# Changing a minibinder against a pyridoxamine 5'-phosphate oxidase family protein

The target was a pyridoxamine 5'-phosphate oxidase family protein from Desulfuromonadales.

Target sequence: MISKKLKQFIEGSSFAFVASADQRARPHLAAAEHLKVSDPRHIVFDSWVCPKTLENVVEVPRLALAVVDPISARGYQLECFVESAVEASASSGRNATATHQQIHARLVVRIEGILEFAPGPHSDQPLGIEA

Starting binder: GLYEVEELPADDPGYKIVRVLVLNVSYKRGLLRDSKAAGMRVIMPAYNPEDRNQVTYDFLVKRSSKRALRQIRRIRRQ

This is the structural model for those sequences.
Amino acid sequence: MISKKLKQFIEGSSFAFVASADQRARPHLAAAEHLKVSDPRHIVFDSWVCPKTLENVVEVPRLALAVVDPISARGYQLECFVESAVEASASSGRNATATHQQIHARLVVRIEGILEFAPGPHSDQPLGIEA
Amino acid sequence: GLYEVEELPADDPGYKIVRVLVLNVSYKRGLLRDSKAAGMRVIMPAYNPEDRNQVTYDFLVKRSSKRALRQIRRIRRQ
Repeated sequence: MISKKLKQFIEGSSFAFVASADQRARPHLAAAEHLKVSDPRHIVFDSWVCPKTLENVVEVPRLALAVVDPISARGYQLECFVESAVEASASSGRNATATHQQIHARLVVRIEGILEFAPGPHSDQPLGIEA
Repeated sequence: GLYEVEELPADDPGYKIVRVLVLNVSYKRGLLRDSKAAGMRVIMPAYNPEDRNQVTYDFLVKRSSKRALRQIRRIRRQ
């Protein structure tokens, strides 16, 4: 479960790295802003725009999130299951002249693991689901 | 069967939404491959939060597409 302290750290961060992979294990790294901890087990991305992540999670519903304070060089990796990824009903698609329609999706992810994320030998230490 | 199918209106009247409940996730890869080949675009995955062996996909489907109509009939037979 995400603690109150971890929630404040996540929601106070300017961005997170978001890792996904396709079914051939080809990795992709995106950046996301404005993470919301909706409850102790869930993070919501209200307006996801990276199309490659959306393609990946259709078949491989797993993400890793890295949230790092750049001053302290300390942070967390969150192991996530993608419970849903729903495209908005296309207010962005109303302009027929747009050659690259902006896709916006709401992602709901469940936290399944919390790891220390830092340079050095302590990285990837499990903090348990309750950190 | 493998799937349950529901058809829903889309915002664009030239399209419809075909909602497919996959009753066991082992069947999802074949569904996705064949539906993509038929021109059906995935606009939602959603897992049952109490049973991750079940996932629902919404496909955006052009109403005039004969390839998509054939694929939908195949899905309904399974």

All structures and outcomes here came from a prediction model rather than measurement, so real binding may differ.

## Round 1: Tyrosine 57 to glutamine

The tyrosine 57 to glutamine variant of the binder was predicted to lose much of its affinity. Tyr57 had hydrogen bonded to the backbone of target Val58, and the variant had no reliable placement on the target. Glutamine can donate hydrogen bonds too, but probably lacked the reach. The starting binder remained the working design.

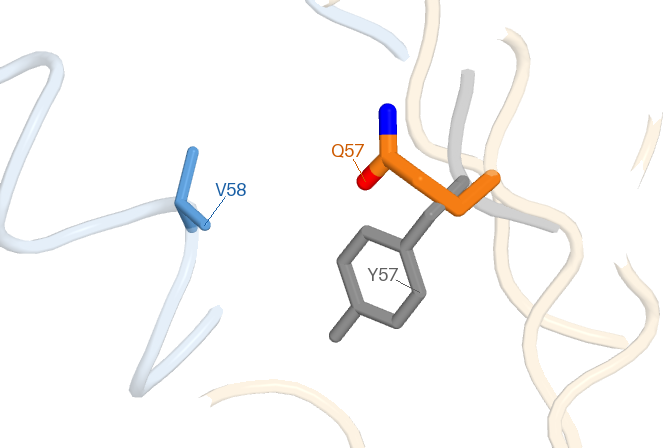
Tyrosine 57 to glutamine near target Val58, with the old side chain gray, the new one orange and target residues blue. The close-ups each come from a single predicted structure, whose polar contacts are dashed; the description keeps to bonds found in a majority of the models.

## Round 2: Arginine 41 to tryptophan

Arginine 41 became tryptophan, and the binder was now expected to bind far less readily. Arg41, on the binder's third strand, had formed a salt bridge with target Glu87. An uncharged ring cannot replace that pairing, which may explain why no convincing complex emerged. The change was dropped.

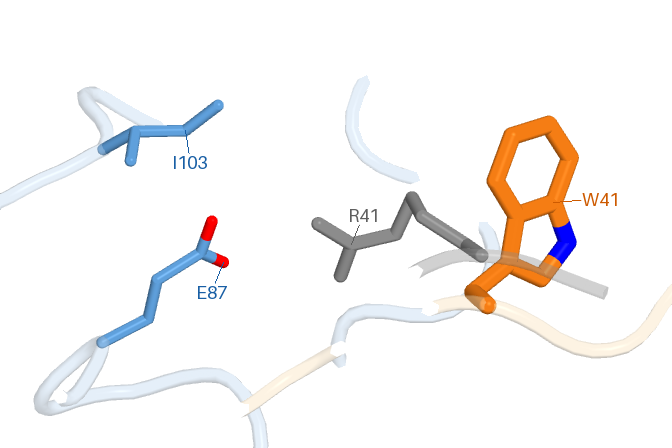
Arginine 41 to tryptophan, with target Glu87 and Ile103.

## Round 3: Tyrosine 47 to glutamine, arginine 52 to phenylalanine

With tyrosine 47 changed to glutamine and arginine 52 to phenylalanine, the binder's modelled grip was far worse. Binder Tyr47 had rested against target Pro61 and Phe81, its backbone bonded to that of Glu83. Binder Arg52 had touched target Phe81 and formed a salt bridge with Glu112, despite the target's nearby Arg62 and Arg110. Docking became uncertain, neither change could be blamed alone, and both were discarded.

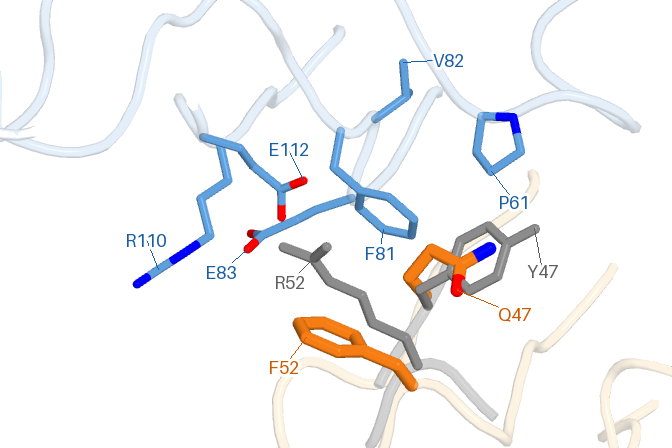
Tyrosine 47 to glutamine and arginine 52 to phenylalanine, overlaid on the earlier pose near target Pro61, Phe81 and Glu112.

## Round 4: Tyrosine 47 to lysine

Changing binder tyrosine 47 to lysine strongly disfavored predicted binding. This time, replacing the ring was enough by itself to leave the binding mode unresolved. A flexible, charged chain was probably a poor match for target Pro61 and Phe81, so Tyr47 stayed.

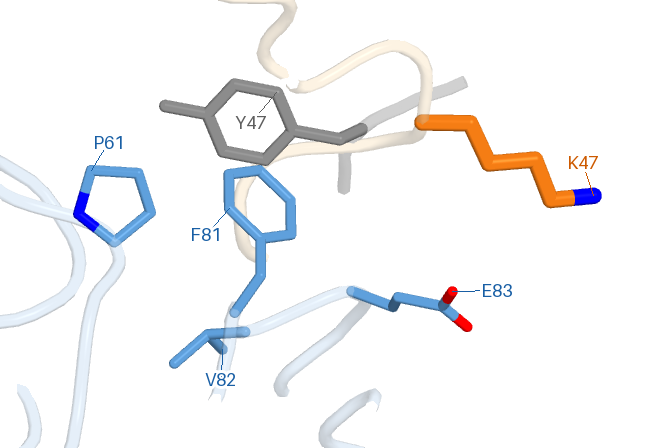
Tyrosine 47 to lysine beside target Pro61, Phe81 and Glu83.

## Round 5: Proline 45 to valine

The proline 45 to valine variant suffered a large loss of computed affinity and was set aside. Binder Pro45 had contacted target Val58 and Ala85, sharing a backbone hydrogen bond with the latter. Valine is also small and nonpolar, so those contacts did not explain its failure to dock clearly.

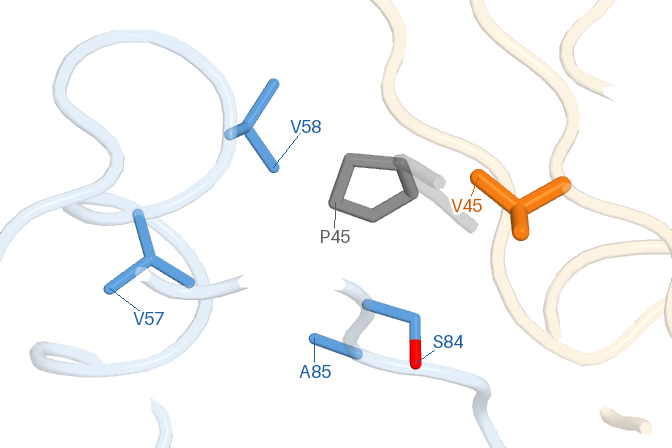
Proline 45 to valine, superimposed on the earlier pose near target Val58 and Ala85.

## Round 6: Valine 42 to methionine

After valine 42 became methionine, the binder was predicted to engage much less readily. Val42 had sat against target Val58, whereas the variant could not be placed with confidence. The longer side chain may have crowded a snug contact. Valine was retained.

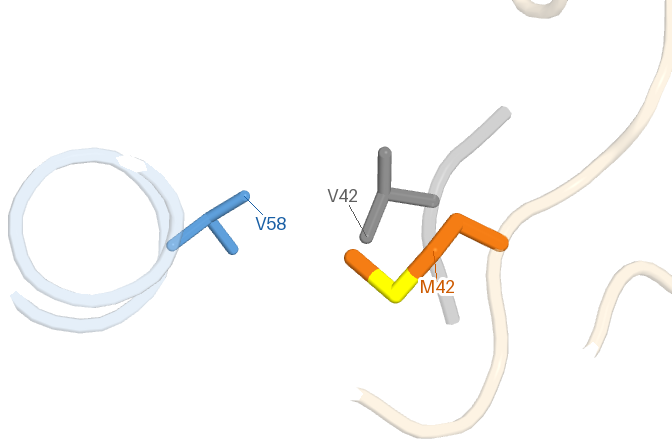
Valine 42 to methionine next to target Val58.

## Round 7: Aspartate 11 to glutamate, lysine 66 to arginine

With aspartate 11 changed to glutamate and lysine 66 to arginine, the binder was expected to grip better. In a binder loop, Asp11 had only grazed target Ser89, while Glu11, one carbon longer, hydrogen bonded to it. Position 66, in the binder's second helix, made no lasting target contact either way. The new bond was a plausible cause, though the changes were not tested separately. Both entered the working design.

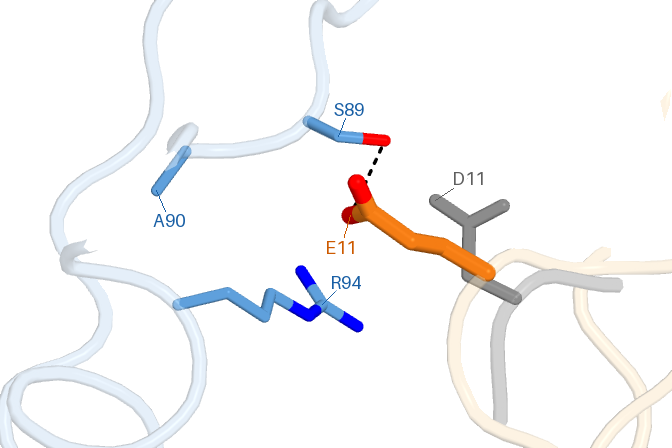
Aspartate 11 to glutamate, with target Ser89, Ala90 and Arg94.

## Round 8: Proline 45 to phenylalanine

Changing proline 45 to phenylalanine in this working design heavily disfavored modelled binding. Proline's contacts with target Val58 and Ala85 gave way to an uncertain arrangement. The binder, as it stood, may not have accommodated the ring, and Pro45 was kept.

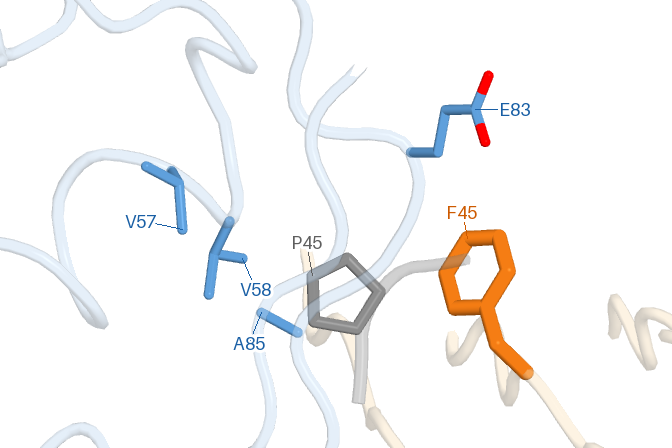
Proline 45 to phenylalanine, laid over the earlier pose near target Val57, Val58 and Ala85.

## Round 9: Glutamate 11 to serine, leucine 60 to tyrosine

The variant combining glutamate 11 to serine with leucine 60 to tyrosine lost predicted affinity. Binder position 11 traded its bond to target Ser89 for packing and hydrogen bonds to the backbone of Gly93 and Arg94. Binder Tyr60 reached target Ala96, where leucine had made no consistent contact, and binder Ile43 picked up target Ala90. These added contacts did not account for the decline. Neither change was kept.

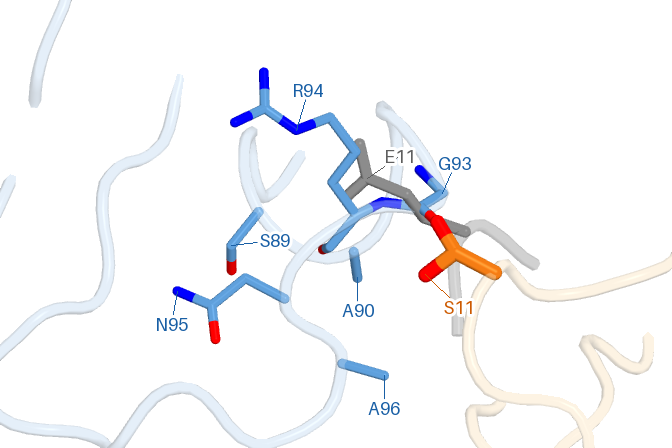
Glutamate 11 to serine near target Ser89, Gly93 and Arg94.

## Round 10: Leucine 32 to glutamate, arginine 52 to phenylalanine

Leucine 32 became glutamate and arginine 52 became phenylalanine; the binder was now computed to bind far less readily. Leu32, on its first helix, had leaned on target Val58 and Glu59, where another negative charge could be repelled. Binder Phe52 could not preserve the salt bridge to target Glu112. Either change might have left the complex so poorly defined, and both were rejected.

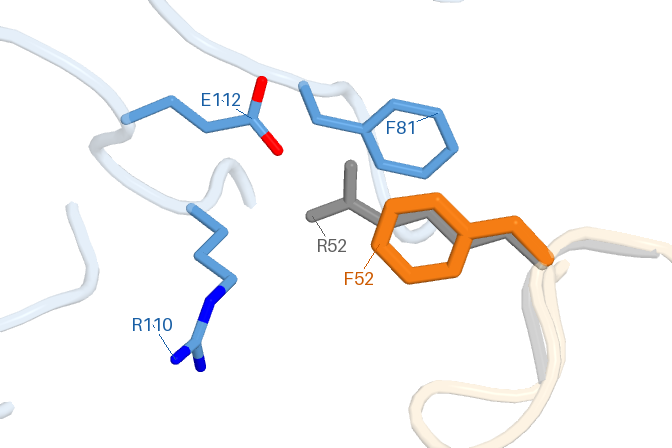
Arginine 52 to phenylalanine, overlaid on the earlier pose beside target Phe81, Arg110 and Glu112.

## Round 11: Arginine 52 to lysine, tyrosine 57 to isoleucine

With arginine 52 changed to lysine and tyrosine 57 to isoleucine, the binder's predicted hold weakened sharply. No dependable pose remained. Lysine preserved the charge that had paired with target Glu112, but isoleucine had no hydroxyl for the backbone of target Val58. Round 1 suggested that losing Tyr57 could suffice, leaving lysine's effect unknown. The pair was dropped.

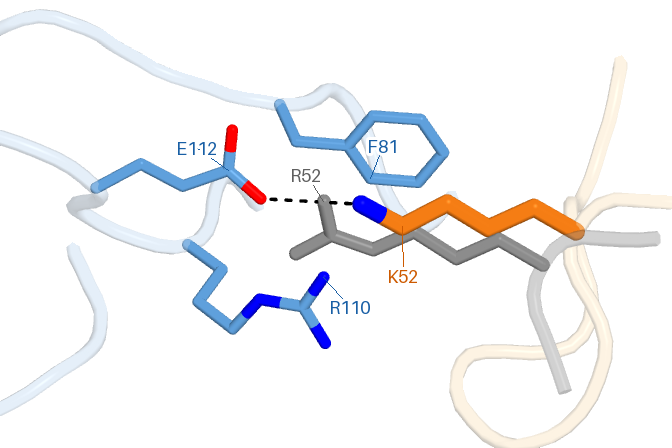
Arginine 52 to lysine, with target Phe81, Arg110 and Glu112.

## Round 12: Lysine 28 to alanine

Changing lysine 28 to alanine in the binder's first helix was expected to disfavor binding greatly. Lys28 had hydrogen bonded to the backbone of target Glu59, perhaps anchoring the binder's helix against the target's. Alanine's methyl group cannot do that, and the binder's position became doubtful. Lys28 stayed.

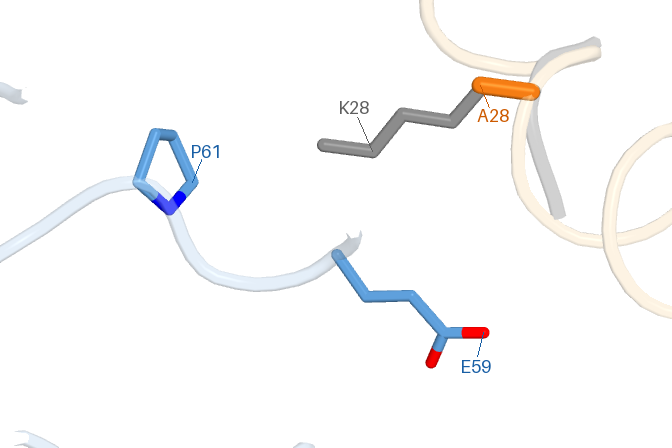
Lysine 28 to alanine, superimposed on the earlier pose near target Glu59 and Pro61.

## Round 13: Alanine 46 to glutamine

The alanine 46 to glutamine variant gained predicted affinity. Binder Ala46 had scarcely reached target Glu83 and Ser84, whereas Gln46 lay against Ser84. The longer polar side chain probably covered this polar part of the target strand better. It joined the working design.

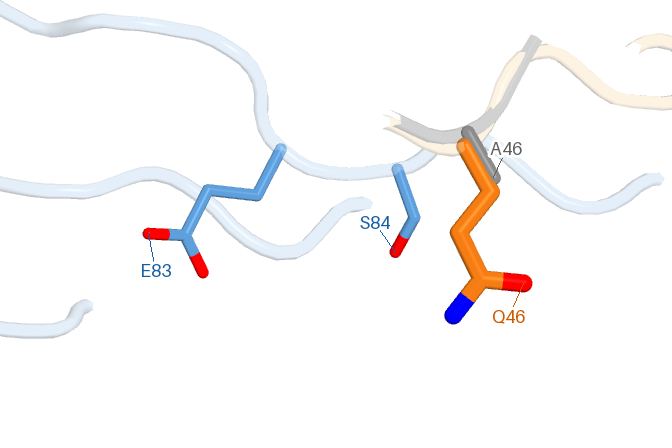
Alanine 46 to glutamine beside target Glu83 and Ser84.

## Round 14: Proline 45 to phenylalanine

Proline 45 was again changed to phenylalanine, and the binder was now predicted to bind more readily. In the working design, Pro45 had nestled against only target Ala85. Phe45 kept that contact and its backbone bond, and added target Val57, Val58, Val82 and Ser84, apparently filling a mostly hydrophobic patch between helix and strand. Binder Gln46 also gained a hydrogen bond to the backbone of target Glu83.

Gln46 was the only sequence difference from round 8, so it may have steadied the strand enough to seat the ring. Phe45 was carried forward.

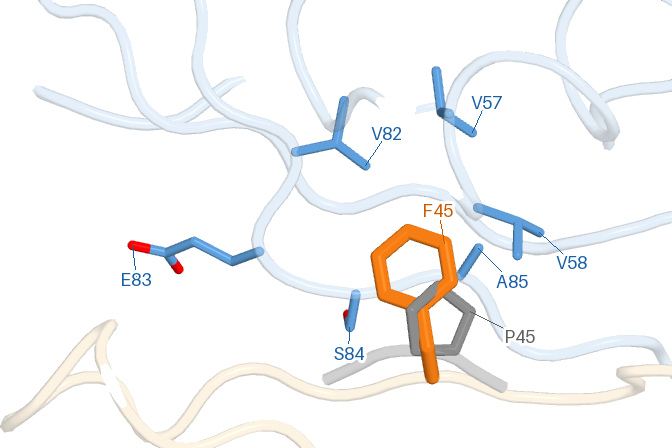
Proline 45 to phenylalanine among target Val57, Val58, Val82, Ser84 and Ala85.

## Round 15: Aspartate 12 to methionine, isoleucine 43 to lysine

With aspartate 12 changed to methionine and isoleucine 43 to lysine, the binder's computed grip was much poorer. Asp12 had no stable target contact, but Ile43 had lain against target Glu87 and paired with its backbone. Although lysine offered an opposite charge, no trustworthy complex resulted. Losing a strand-favoring isoleucine may have mattered, but Met12 could not be ruled out. Both changes were discarded.

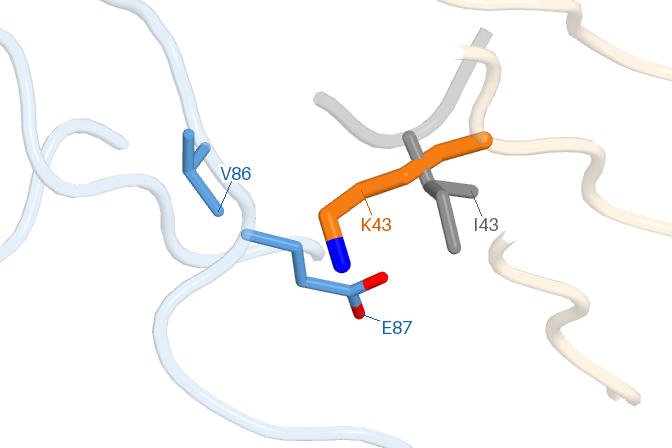
Isoleucine 43 to lysine near target Val86 and Glu87.

## Round 16: Aspartate 12 to histidine

Changing binder aspartate 12 to histidine had a roughly neutral influence on predicted binding. His12 brushed target Gly93, where aspartate had lacked a regular partner. Binder Arg29 gained a hydrogen bond to target Gln23 while binder Glu11 lost its bond to target Ser89, possibly an even trade. The working design kept Asp12.

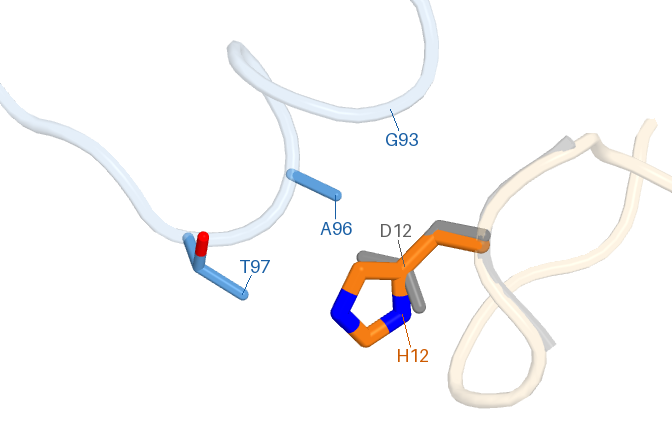
Aspartate 12 to histidine, with target Gly93, Ala96 and Thr97.

## The final design and what this target wants

The best design came from round 14, carried Glu11, Phe45, Gln46 and Arg66, and had a confidently modelled interface. Its predicted binding was far better than the starting binder's.

Final binder: GLYEVEELPAEDPGYKIVRVLVLNVSYKRGLLRDSKAAGMRVIMFQYNPEDRNQVTYDFLVKRSSRRALRQIRRIRRQ

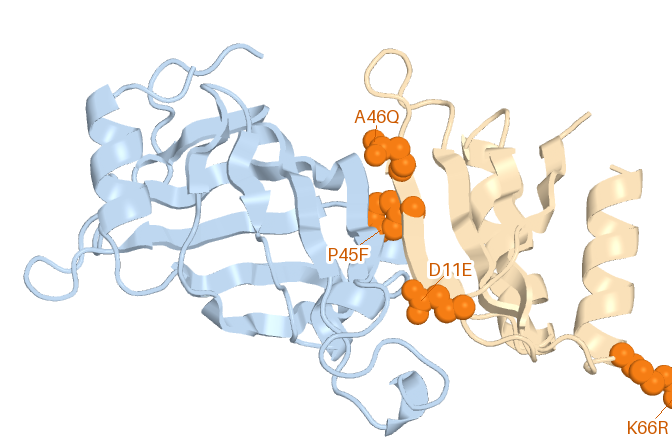
The final complex, with the target pale blue, the binder pale orange and side chains that differ from the start as orange spheres.

The predictions favored a binder strand whose positions 43, 45 and 47 paired with the backbone of target Glu87, Ala85 and Glu83. Nonpolar and aromatic side chains surrounded that pairing: binder Leu32, Val42 and Phe45 around target Val58, binder Met44 on target Val86, and binder Tyr47 on target Pro61 and Phe81. The ring at 45 was favored only with glutamine at 46.

The favored polar contacts used long side chains. Binder Lys28 and Tyr57 donated hydrogen bonds to the target helix's backbone, and binder Arg41 and Arg52 paired with target Glu87 and Glu112. Binder Glu11 reached target Ser89, though neither it nor Arg52 was tested alone.

The predictions argued against shortening binder Lys28 or Tyr57, and against tryptophan at 41, methionine at 42, valine at 45 alongside Ala46, or lysine at 47. Extra contacts with the target loop beyond Ser89 brought no evident benefit.